An arginine sits on one of the helices of this target, a diguanylate cyclase from Thalassovita, and the starting nanobody reaches it with both side chains and backbone. All structures and outcomes here are computed, with changes in binding reflecting a model's assessment of each interface rather than any measurement.

The target, possibly a single domain of the enzyme: MNTQDMRAELNDALGRHAAWKIRLREAAISKETDLPVDMIKRDDCCKFGKWLQALPAETRNSTEAQTVQDLHAKFHSVAGNVAEQIAAGQIDGALAALDGQVYKTSSDSLARAVTHWRTSLHR

The starting nanobody: EVQLVESGGGLVQAGGSLRLSCAASGFTISKYLLTWYRQAPGKEREWVAAIISEASIDYADSVKGRFTISRDNSKNTVYLQMNSLKPEDTAVYYCNVDRKYSPTDEDSYWGQGTQVTVSS

Here is the predicted structure of the unmutated complex.
Amino acid sequence: MNTQDMRAELNDALGRHAAWKIRLREAAISKETDLPVDMIKRDDCCKFGKWLQALPAETRNSTEAQTVQDLHAKFHSVAGNVAEQIAAGQIDGALAALDGQVYKTSSDSLARAVTHWRTSLHR
Amino acid sequence: EVQLVESGGGLVQAGGSLRLSCAASGFTISKYLLTWYRQAPGKEREWVAAIISEASIDYADSVKGRFTISRDNSKNTVYLQMNSLKPEDTAVYYCNVDRKYSPTDEDSYWGQGTQVTVSS
Repeated sequence: MNTQDMRAELNDALGRHAAWKIRLREAAISKETDLPVDMIKRDDCCKFGKWLQALPAETRNSTEAQTVQDLHAKFHSVAGNVAEQIAAGQIDGALAALDGQVYKTSSDSLARAVTHWRTSLHR
Repeated sequence: EVQLVESGGGLVQAGGSLRLSCAASGFTISKYLLTWYRQAPGKEREWVAAIISEASIDYADSVKGRFTISRDNSKNTVYLQMNSLKPEDTAVYYCNVDRKYSPTDEDSYWGQGTQVTVSS
């Protein structure tokens, strides 16, 4: 896999994971009843998660990739917990969680790690 | 049959304005998350703005206050109004749609892009 293809996938991941905040807010506002909570919680259902699992072991075991994998799983856990609150009808709690520090930290940490990995691929 | 077509790009002086359109055919745009991305020459594609409903809109920090995303469901079209344009806004602009709540990203569609060039 060449570095341009890897950078493209890392860029796509930034946008797709950033979008979960407005997706979850909309689901809360609309009181969505068919939210796929279990799949949102998993780090291996999304395109990026599948891509991470498919990487060659040498690439997957790098410090940058390991950091991204850990923070990606953490982000999905945090986003999935918000989805679970929405599905349980705990709308005010879900909206508060989306604006809370736990969500912000998980989202920002993942974005920084992905950006760092992408930058390291110029070499 | 399914298409997204961007339009409205062009050459504009710094400080000027453009309105981009993303017109959908073969599906109902209001059932999707729509995201504008841009890619400058030699740079990585970056996220710009997203809309899922009138109550659920977000912007990248670099465009907040200058760009406005909106949707006209009767025309099955999303717009990006770009004001106070700067040379660093020069890029090909793409629209992308995803299902609102799908965790798999498998039903994603992309437009072909429209060029925006901002001269100093």

Numbering runs sequentially along each chain, with no antibody scheme. The arginine is the target's Arg23, flanked by Arg16 and Glu26. Every mutation is in the binder, and each variant is compared with the parent sequence, the best design up to that point.

The first variant combines p.Asp98Gln and p.Tyr101Val in the CDR3 loop. Asp98 forms a salt bridge with target Arg16, while Tyr101 rests on target Ala27, Glu32 and Leu35. In this model, the pair appears to leave the binder far worse at binding, and no reliable pose emerges. Losing a charge and a broad aromatic surface together may be too much.

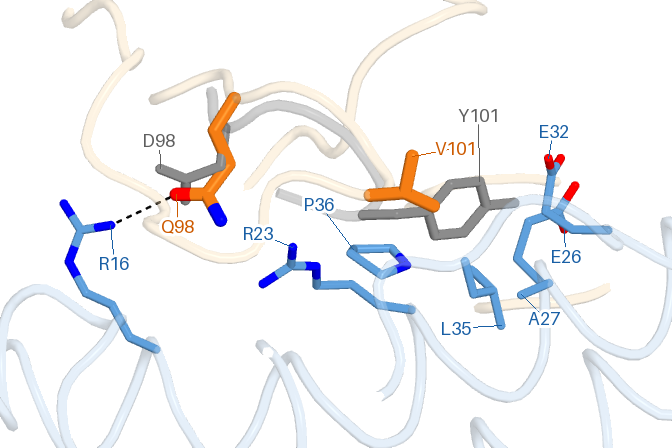
Mutations p.Asp98Gln and p.Tyr101Val near target Arg16, Ala27, Glu32 and Leu35, with old side chains gray, new ones orange and target residues blue. Throughout, dashed lines are the polar contacts of just the one model drawn; the text goes by what most predictions agree on, which may be fewer bonds.

Next come p.Asp58Ala in CDR2 and p.Ser108Asp in CDR3. Asp58 lies against target Ile22, and Ser108 hydrogen-bonds to target Arg16. With these, predicted binding comes out stronger, and the variant becomes the parent sequence. Ala58 still touches Ile22, Asp108 forms a salt bridge with Arg16, and the binder's Asp98 now pairs with target Arg23. Both changes plausibly help, since one removes a charge from a hydrophobic contact and the other supplies one opposite an arginine.

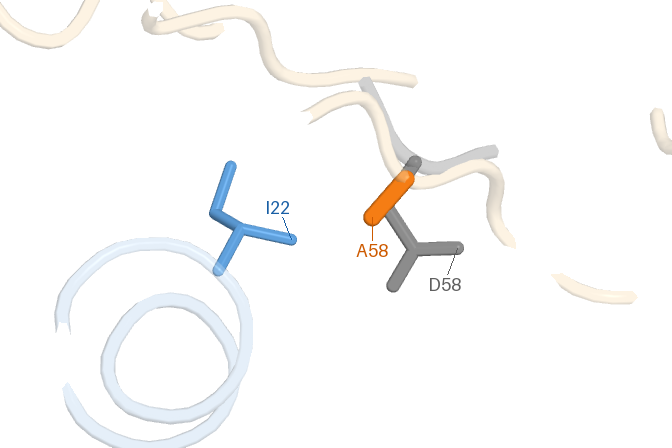
Mutation p.Asp58Ala beside target Ile22.

Mutations p.Asp98Glu and p.Arg99Pro alter that Asp98 salt bridge and its neighbor, whose backbone hydrogen-bonds to target Arg23. Carrying them, the binder is predicted to attach less firmly. Glu98 reaches both target Arg16 and Arg23, and Pro99 keeps the backbone bond, so the contacts don't explain the decline.

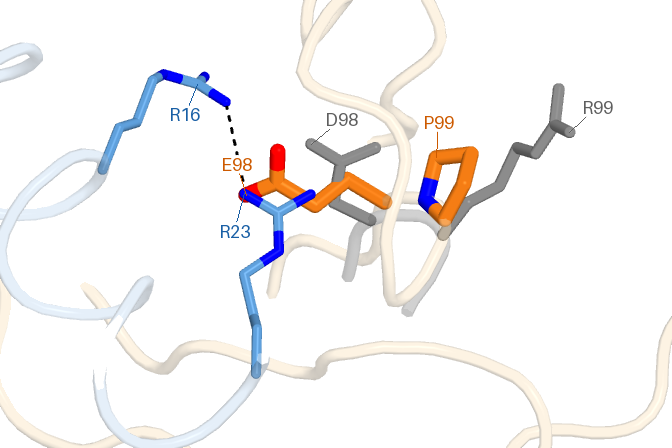
Mutations p.Asp98Glu and p.Arg99Pro with target Arg16 and Arg23.

Another variant pairs p.Asp98Leu with p.Ser102Ala. Both old residues engage target Arg23, Asp98 by charge and Ser102 through its backbone. In terms of predicted binding, this is a step backward. Ala102 preserves the backbone bond, but Leu98 merely leans on target Arg16. The missing salt bridge may contribute.

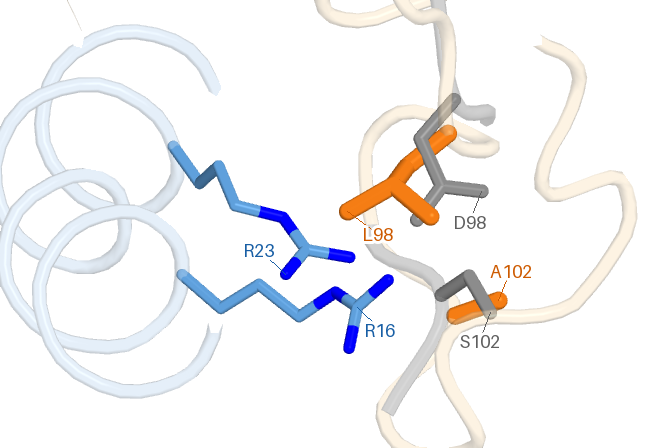
Mutations p.Asp98Leu and p.Ser102Ala with target Arg16 and Arg23.

Now p.Leu33Tyr in CDR1 joins p.Pro103Trp in CDR3. Leu33 contacts target Ile22 and Arg23, while Pro103 sits against target Pro36 and Met39 and shares a backbone hydrogen bond with Cys46. The model suggests a binder far worse at binding, with no dependable placement on the target. Either large ring could be crowding the interface.

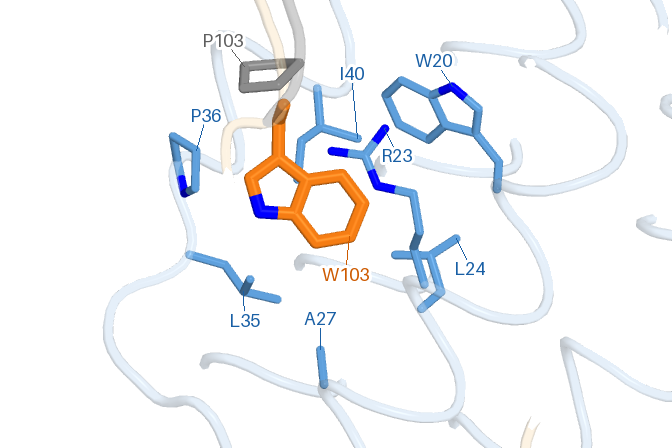
Mutation p.Pro103Trp among target Trp20, Arg23, Pro36 and Ile40.

Mutation p.Pro103Ala changes the same proline, alongside p.Asp108Glu at the salt bridge to target Arg16. With these, computed binding comes out about equal, so the parent sequence stays. Ala103 touches target Met39 and Ile40 and retains the bond to Cys46, and Glu108 still pairs with Arg16. A small nonpolar residue and a longer acid seem able to do much the same jobs.

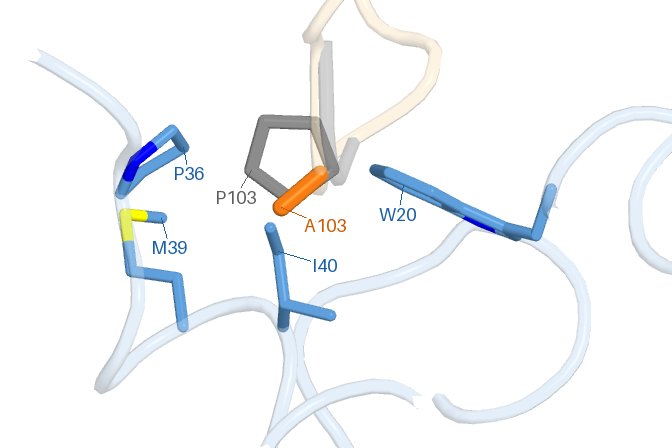
Mutation p.Pro103Ala near target Trp20, Pro36, Met39 and Ile40.

Two serines change in p.Ser53Leu and p.Ser102Lys. Ser53, in CDR2, hydrogen-bonds to target Glu26, and the Ser102 backbone bonds to target Arg23. Carrying these mutations, the binder is expected to attach far less firmly, and the model cannot settle on a pose. Leucine has no hydroxyl to offer Glu26, and lysine brings positive charge near an arginine, so either could be responsible.

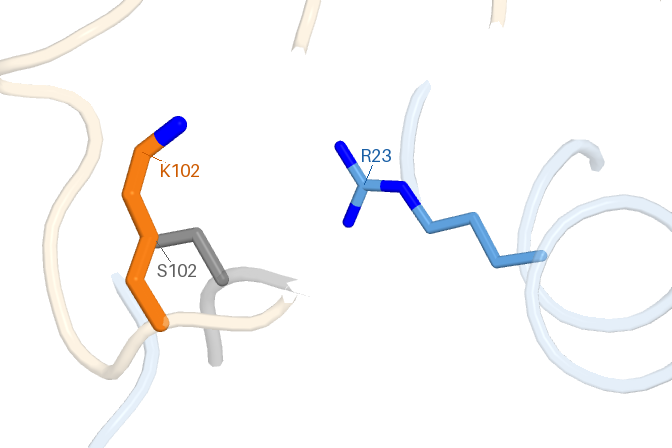
Mutation p.Ser102Lys beside target Arg23.

The following variant carries p.Ser56Asn in CDR2 and p.Asp107Phe in CDR3. Ser56 hydrogen-bonds to target Glu26, while Asp107 has no lasting contact. For predicted binding, this is an improvement, and both mutations enter the parent sequence. Asn56 keeps the hydrogen bond and also packs against target Arg25 and Glu26, while the binder's Lys100 gains a salt bridge to Glu26. Phe107 makes no steady contact either, so asparagine offers the more visible explanation, though an indirect effect from position 107 remains possible.

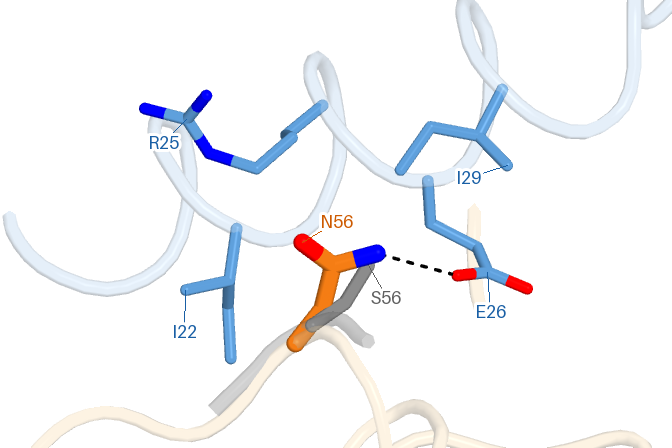
Mutation p.Ser56Asn near target Ile22, Arg25, Glu26 and Ile29.

Mutation p.Ile52Tyr arrives with p.Asp108Glu. Ile52, in CDR2, nestles against target Ile22, Arg23 and Glu26, and Asp108 pairs with target Arg16. In this model, the combination appears to make binding far worse, leaving no credible pose. Glu108 is tolerated in an earlier variant, so suspicion falls on tyrosine, which may be too bulky to fit against the helix.

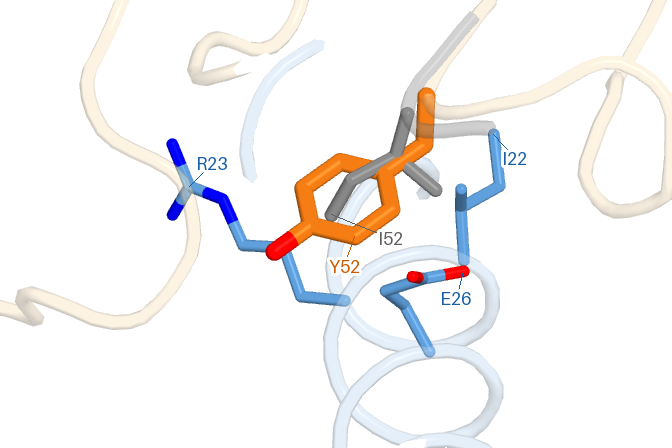
Mutation p.Ile52Tyr facing target Ile22, Arg23 and Glu26.

Back in CDR3 are p.Pro103Gly and p.Asp105Val. Pro103 now rests on target Trp20, Met39 and Ile40. Asp105 forms a salt bridge with target Arg16 and hydrogen-bonds to the backbone of target Lys47. With these mutations, modelled binding comes out far weaker. Gly103 only grazes the target, Val105 holds no stable contact, and the binder's Ser102 loses its bond to target Arg23. The loop has probably given up both a nonpolar anchor and a polar one.

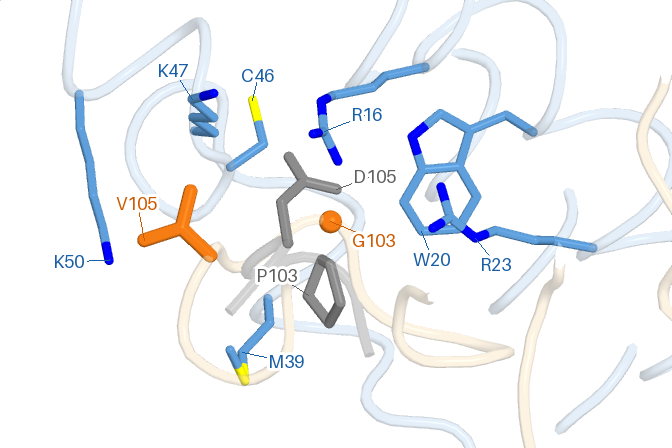
Mutations p.Pro103Gly and p.Asp105Val near target Arg16, Trp20, Met39 and Lys47.

Mutation p.Asn56Ser restores the original serine, together with p.Arg99His. Asn56 touches target Arg25 and Glu26, and the Arg99 backbone bonds to target Arg23. So altered, the binder is predicted to attach less firmly. Ser56 still hydrogen-bonds to Glu26 and His99 keeps the backbone bond, but the packing at position 56 disappears. That fits a benefit from asparagine, although histidine could share the cost.

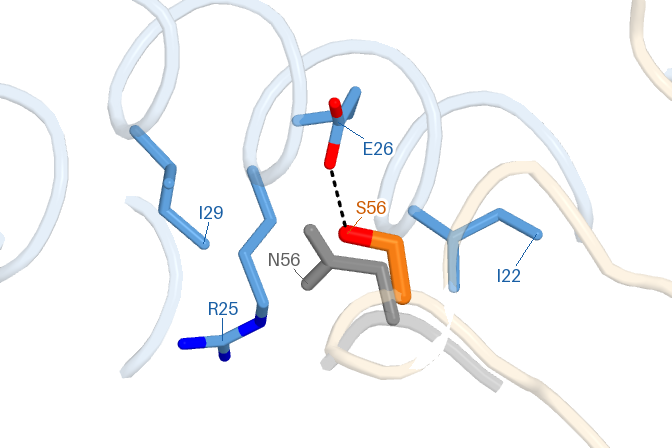
Mutation p.Asn56Ser near target Arg25 and Glu26.

Then come p.Ile57Glu and p.Pro103Leu. Ile57, in CDR2, only brushes target Ile22, while Pro103 occupies the patch formed by target Trp20, Met39 and Ile40. In computed binding, the variant is a step down. Glu57 remains peripheral, and Leu103 covers the patch plus target Cys46. However, the binder's Ser102 loses its bond to target Arg23, and its Asn56 and Tyr101 stop packing on target Glu26. The larger side chain may be nudging the loop out of position.

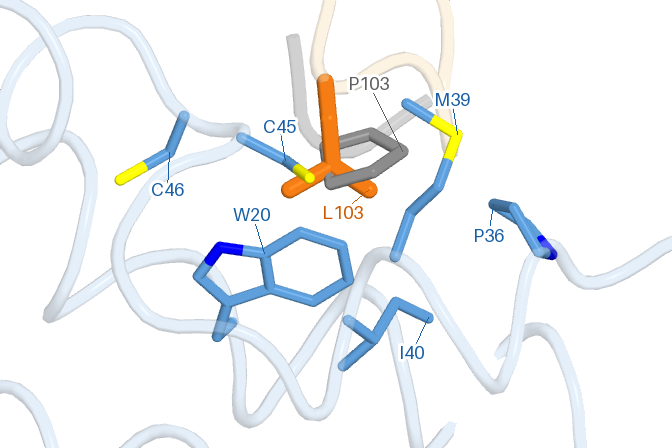
Mutation p.Pro103Leu among target Trp20, Met39, Ile40 and Cys46.

Mutations p.Asp105Tyr and p.Asp108Tyr replace the aspartates that form salt bridges with target Arg16. The model has this variant worse at binding. Tyr105 lies against target Lys47 and Lys50, while Tyr108 packs on Arg16 and hydrogen-bonds to target Asp12. These new contacts apparently cannot make up for the lost charge pairing.

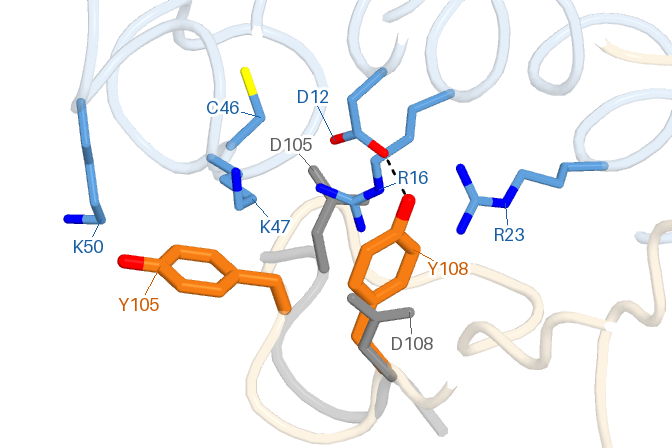
Mutations p.Asp105Tyr and p.Asp108Tyr near target Asp12, Arg16, Lys47 and Lys50.

Both p.Asn56Asp and p.Lys100Leu concern target Glu26, which takes a hydrogen bond from Asn56 and a salt bridge from Lys100. With them, predicted binding comes out far weaker. Asp56 keeps its packing but puts negative charge close to Glu26, and Leu100 retains only its backbone bond to target Arg23. Attraction has probably given way to repulsion.

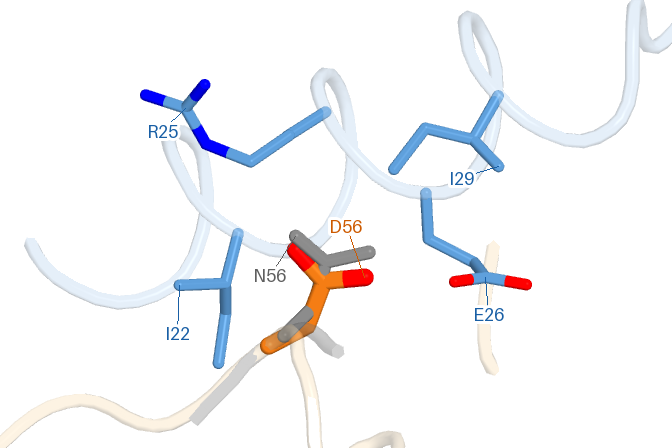
Mutation p.Asn56Asp near target Arg25 and Glu26.

Mutations p.Ser53Ile and p.Asn56Ile change the CDR2 residues that hydrogen-bond to target Glu26. Carrying them, the binder is expected to hold on far less firmly. Ile53 presses on Glu26, and Ile56 spreads across target Ile22, Arg25, Glu26 and Ile29. The binder's Tyr101 picks up a hydrogen bond to Glu26, but covering a carboxylate with hydrocarbon is likely to cost more than the extra packing returns.

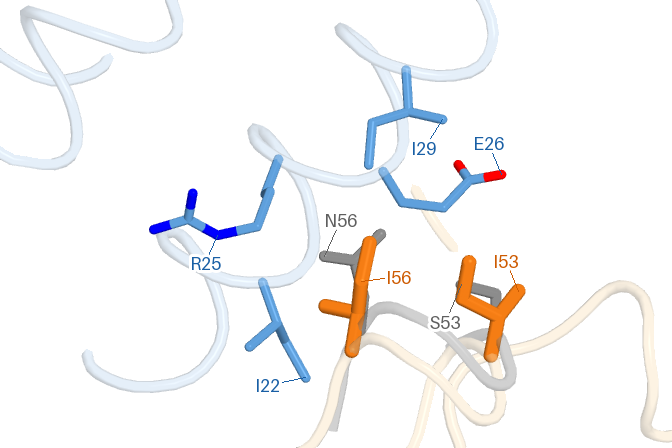
Mutations p.Ser53Ile and p.Asn56Ile near target Ile22, Arg25, Glu26 and Ile29.

Next, p.Lys100Arg accompanies p.Pro103Thr. Lys100 links to target Arg23 and Glu26, and Pro103 contacts target Trp20, Met39 and Ile40. In terms of predicted binding, this is a large step backward. Arg100 preserves the lysine's interactions, while Thr103 trades Met39 for target Cys45, and the binder's Leu33, Ala58 and Tyr101 each lose some packing. A hydroxyl may suit the nonpolar patch poorly, but the contacts don't fully account for so large a drop.

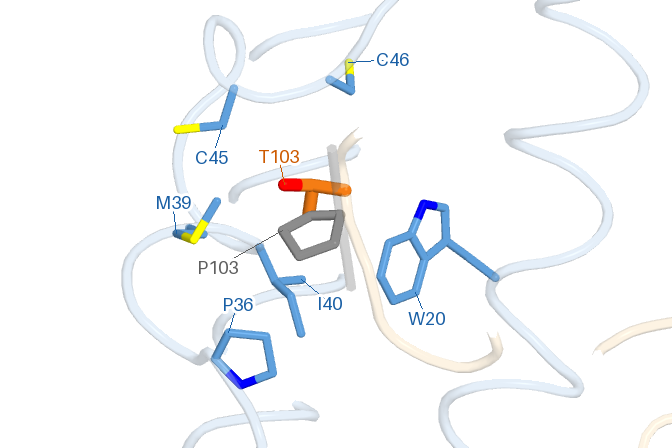
Mutation p.Pro103Thr among target Trp20, Met39, Ile40 and Cys45.

Mutations p.Leu33Phe and p.Tyr101His alter residues that both lean on target Arg23, with Tyr101 also covering target Glu26, Ala27, Glu32 and Leu35. In this model, they appear to leave the binder far worse at binding. Phe33 extends onto target Ala19 and Ile22, but His101 loses touch with Arg23 and Glu32, and the binder's Arg99 drops its backbone bond to Arg23. Enlarging one side chain while shrinking the other may disturb the fit around that arginine.

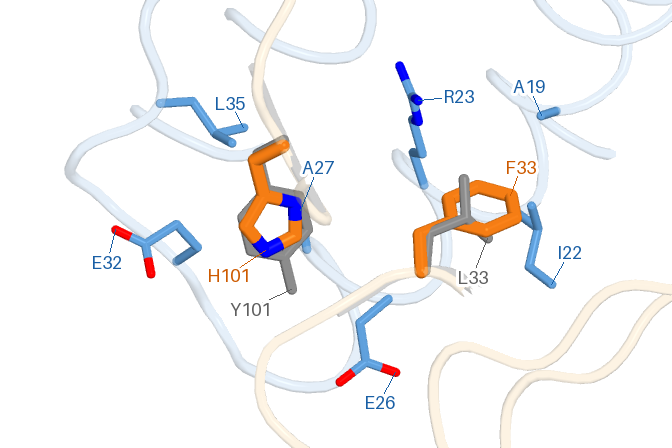
Mutations p.Leu33Phe and p.Tyr101His near target Ile22, Arg23, Glu32 and Leu35.

The best design overall carries p.Ser56Asn, p.Asp58Ala, p.Asp107Phe and p.Ser108Asp. It is predicted to bind better than the starting nanobody, with a confidently modelled interface.

Its sequence: EVQLVESGGGLVQAGGSLRLSCAASGFTISKYLLTWYRQAPGKEREWVAAIISEANIAYADSVKGRFTISRDNSKNTVYLQMNSLKPEDTAVYYCNVDRKYSPTDEFDYWGQGTQVTVSS

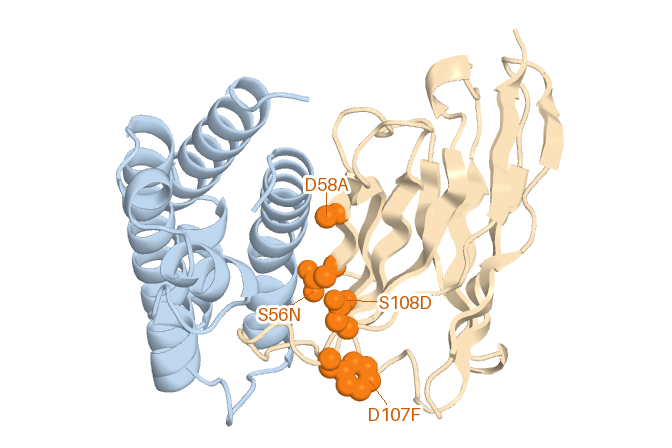
The final complex, with the target pale blue, the binder pale orange and side chains that differ from the start as orange spheres.

Because the mutations come in pairs, preferences at single positions remain inferences. The predictions favor a binder that meets target Arg23 with the backbone of Arg99, Lys100 and Ser102, supported by packing from Leu33, Ile52 and Tyr101. Target Arg16 calls for acids at binder positions 105 and 108, and aspartate fares best at 98. Target Glu26 calls for hydrogen-bond donors and positive charge, supplied by Ser53, Asn56 and Lys100. The target's Trp20, Met39 and Ile40 suit a compact nonpolar residue at binder position 103, proline or perhaps alanine, and its Ile22 suits alanine at 58. The binder's framework adds Glu44, which pairs with target Arg7 and Arg118.

The predictions disfavor aromatic rings at binder positions 33 and 52, smaller replacements for Tyr101, glycine, threonine or bulky residues at 103, and acidic or hydrophobic substitutes for the partners of target Glu26. Extra packing does not appear to repay the loss of a well-matched polar contact.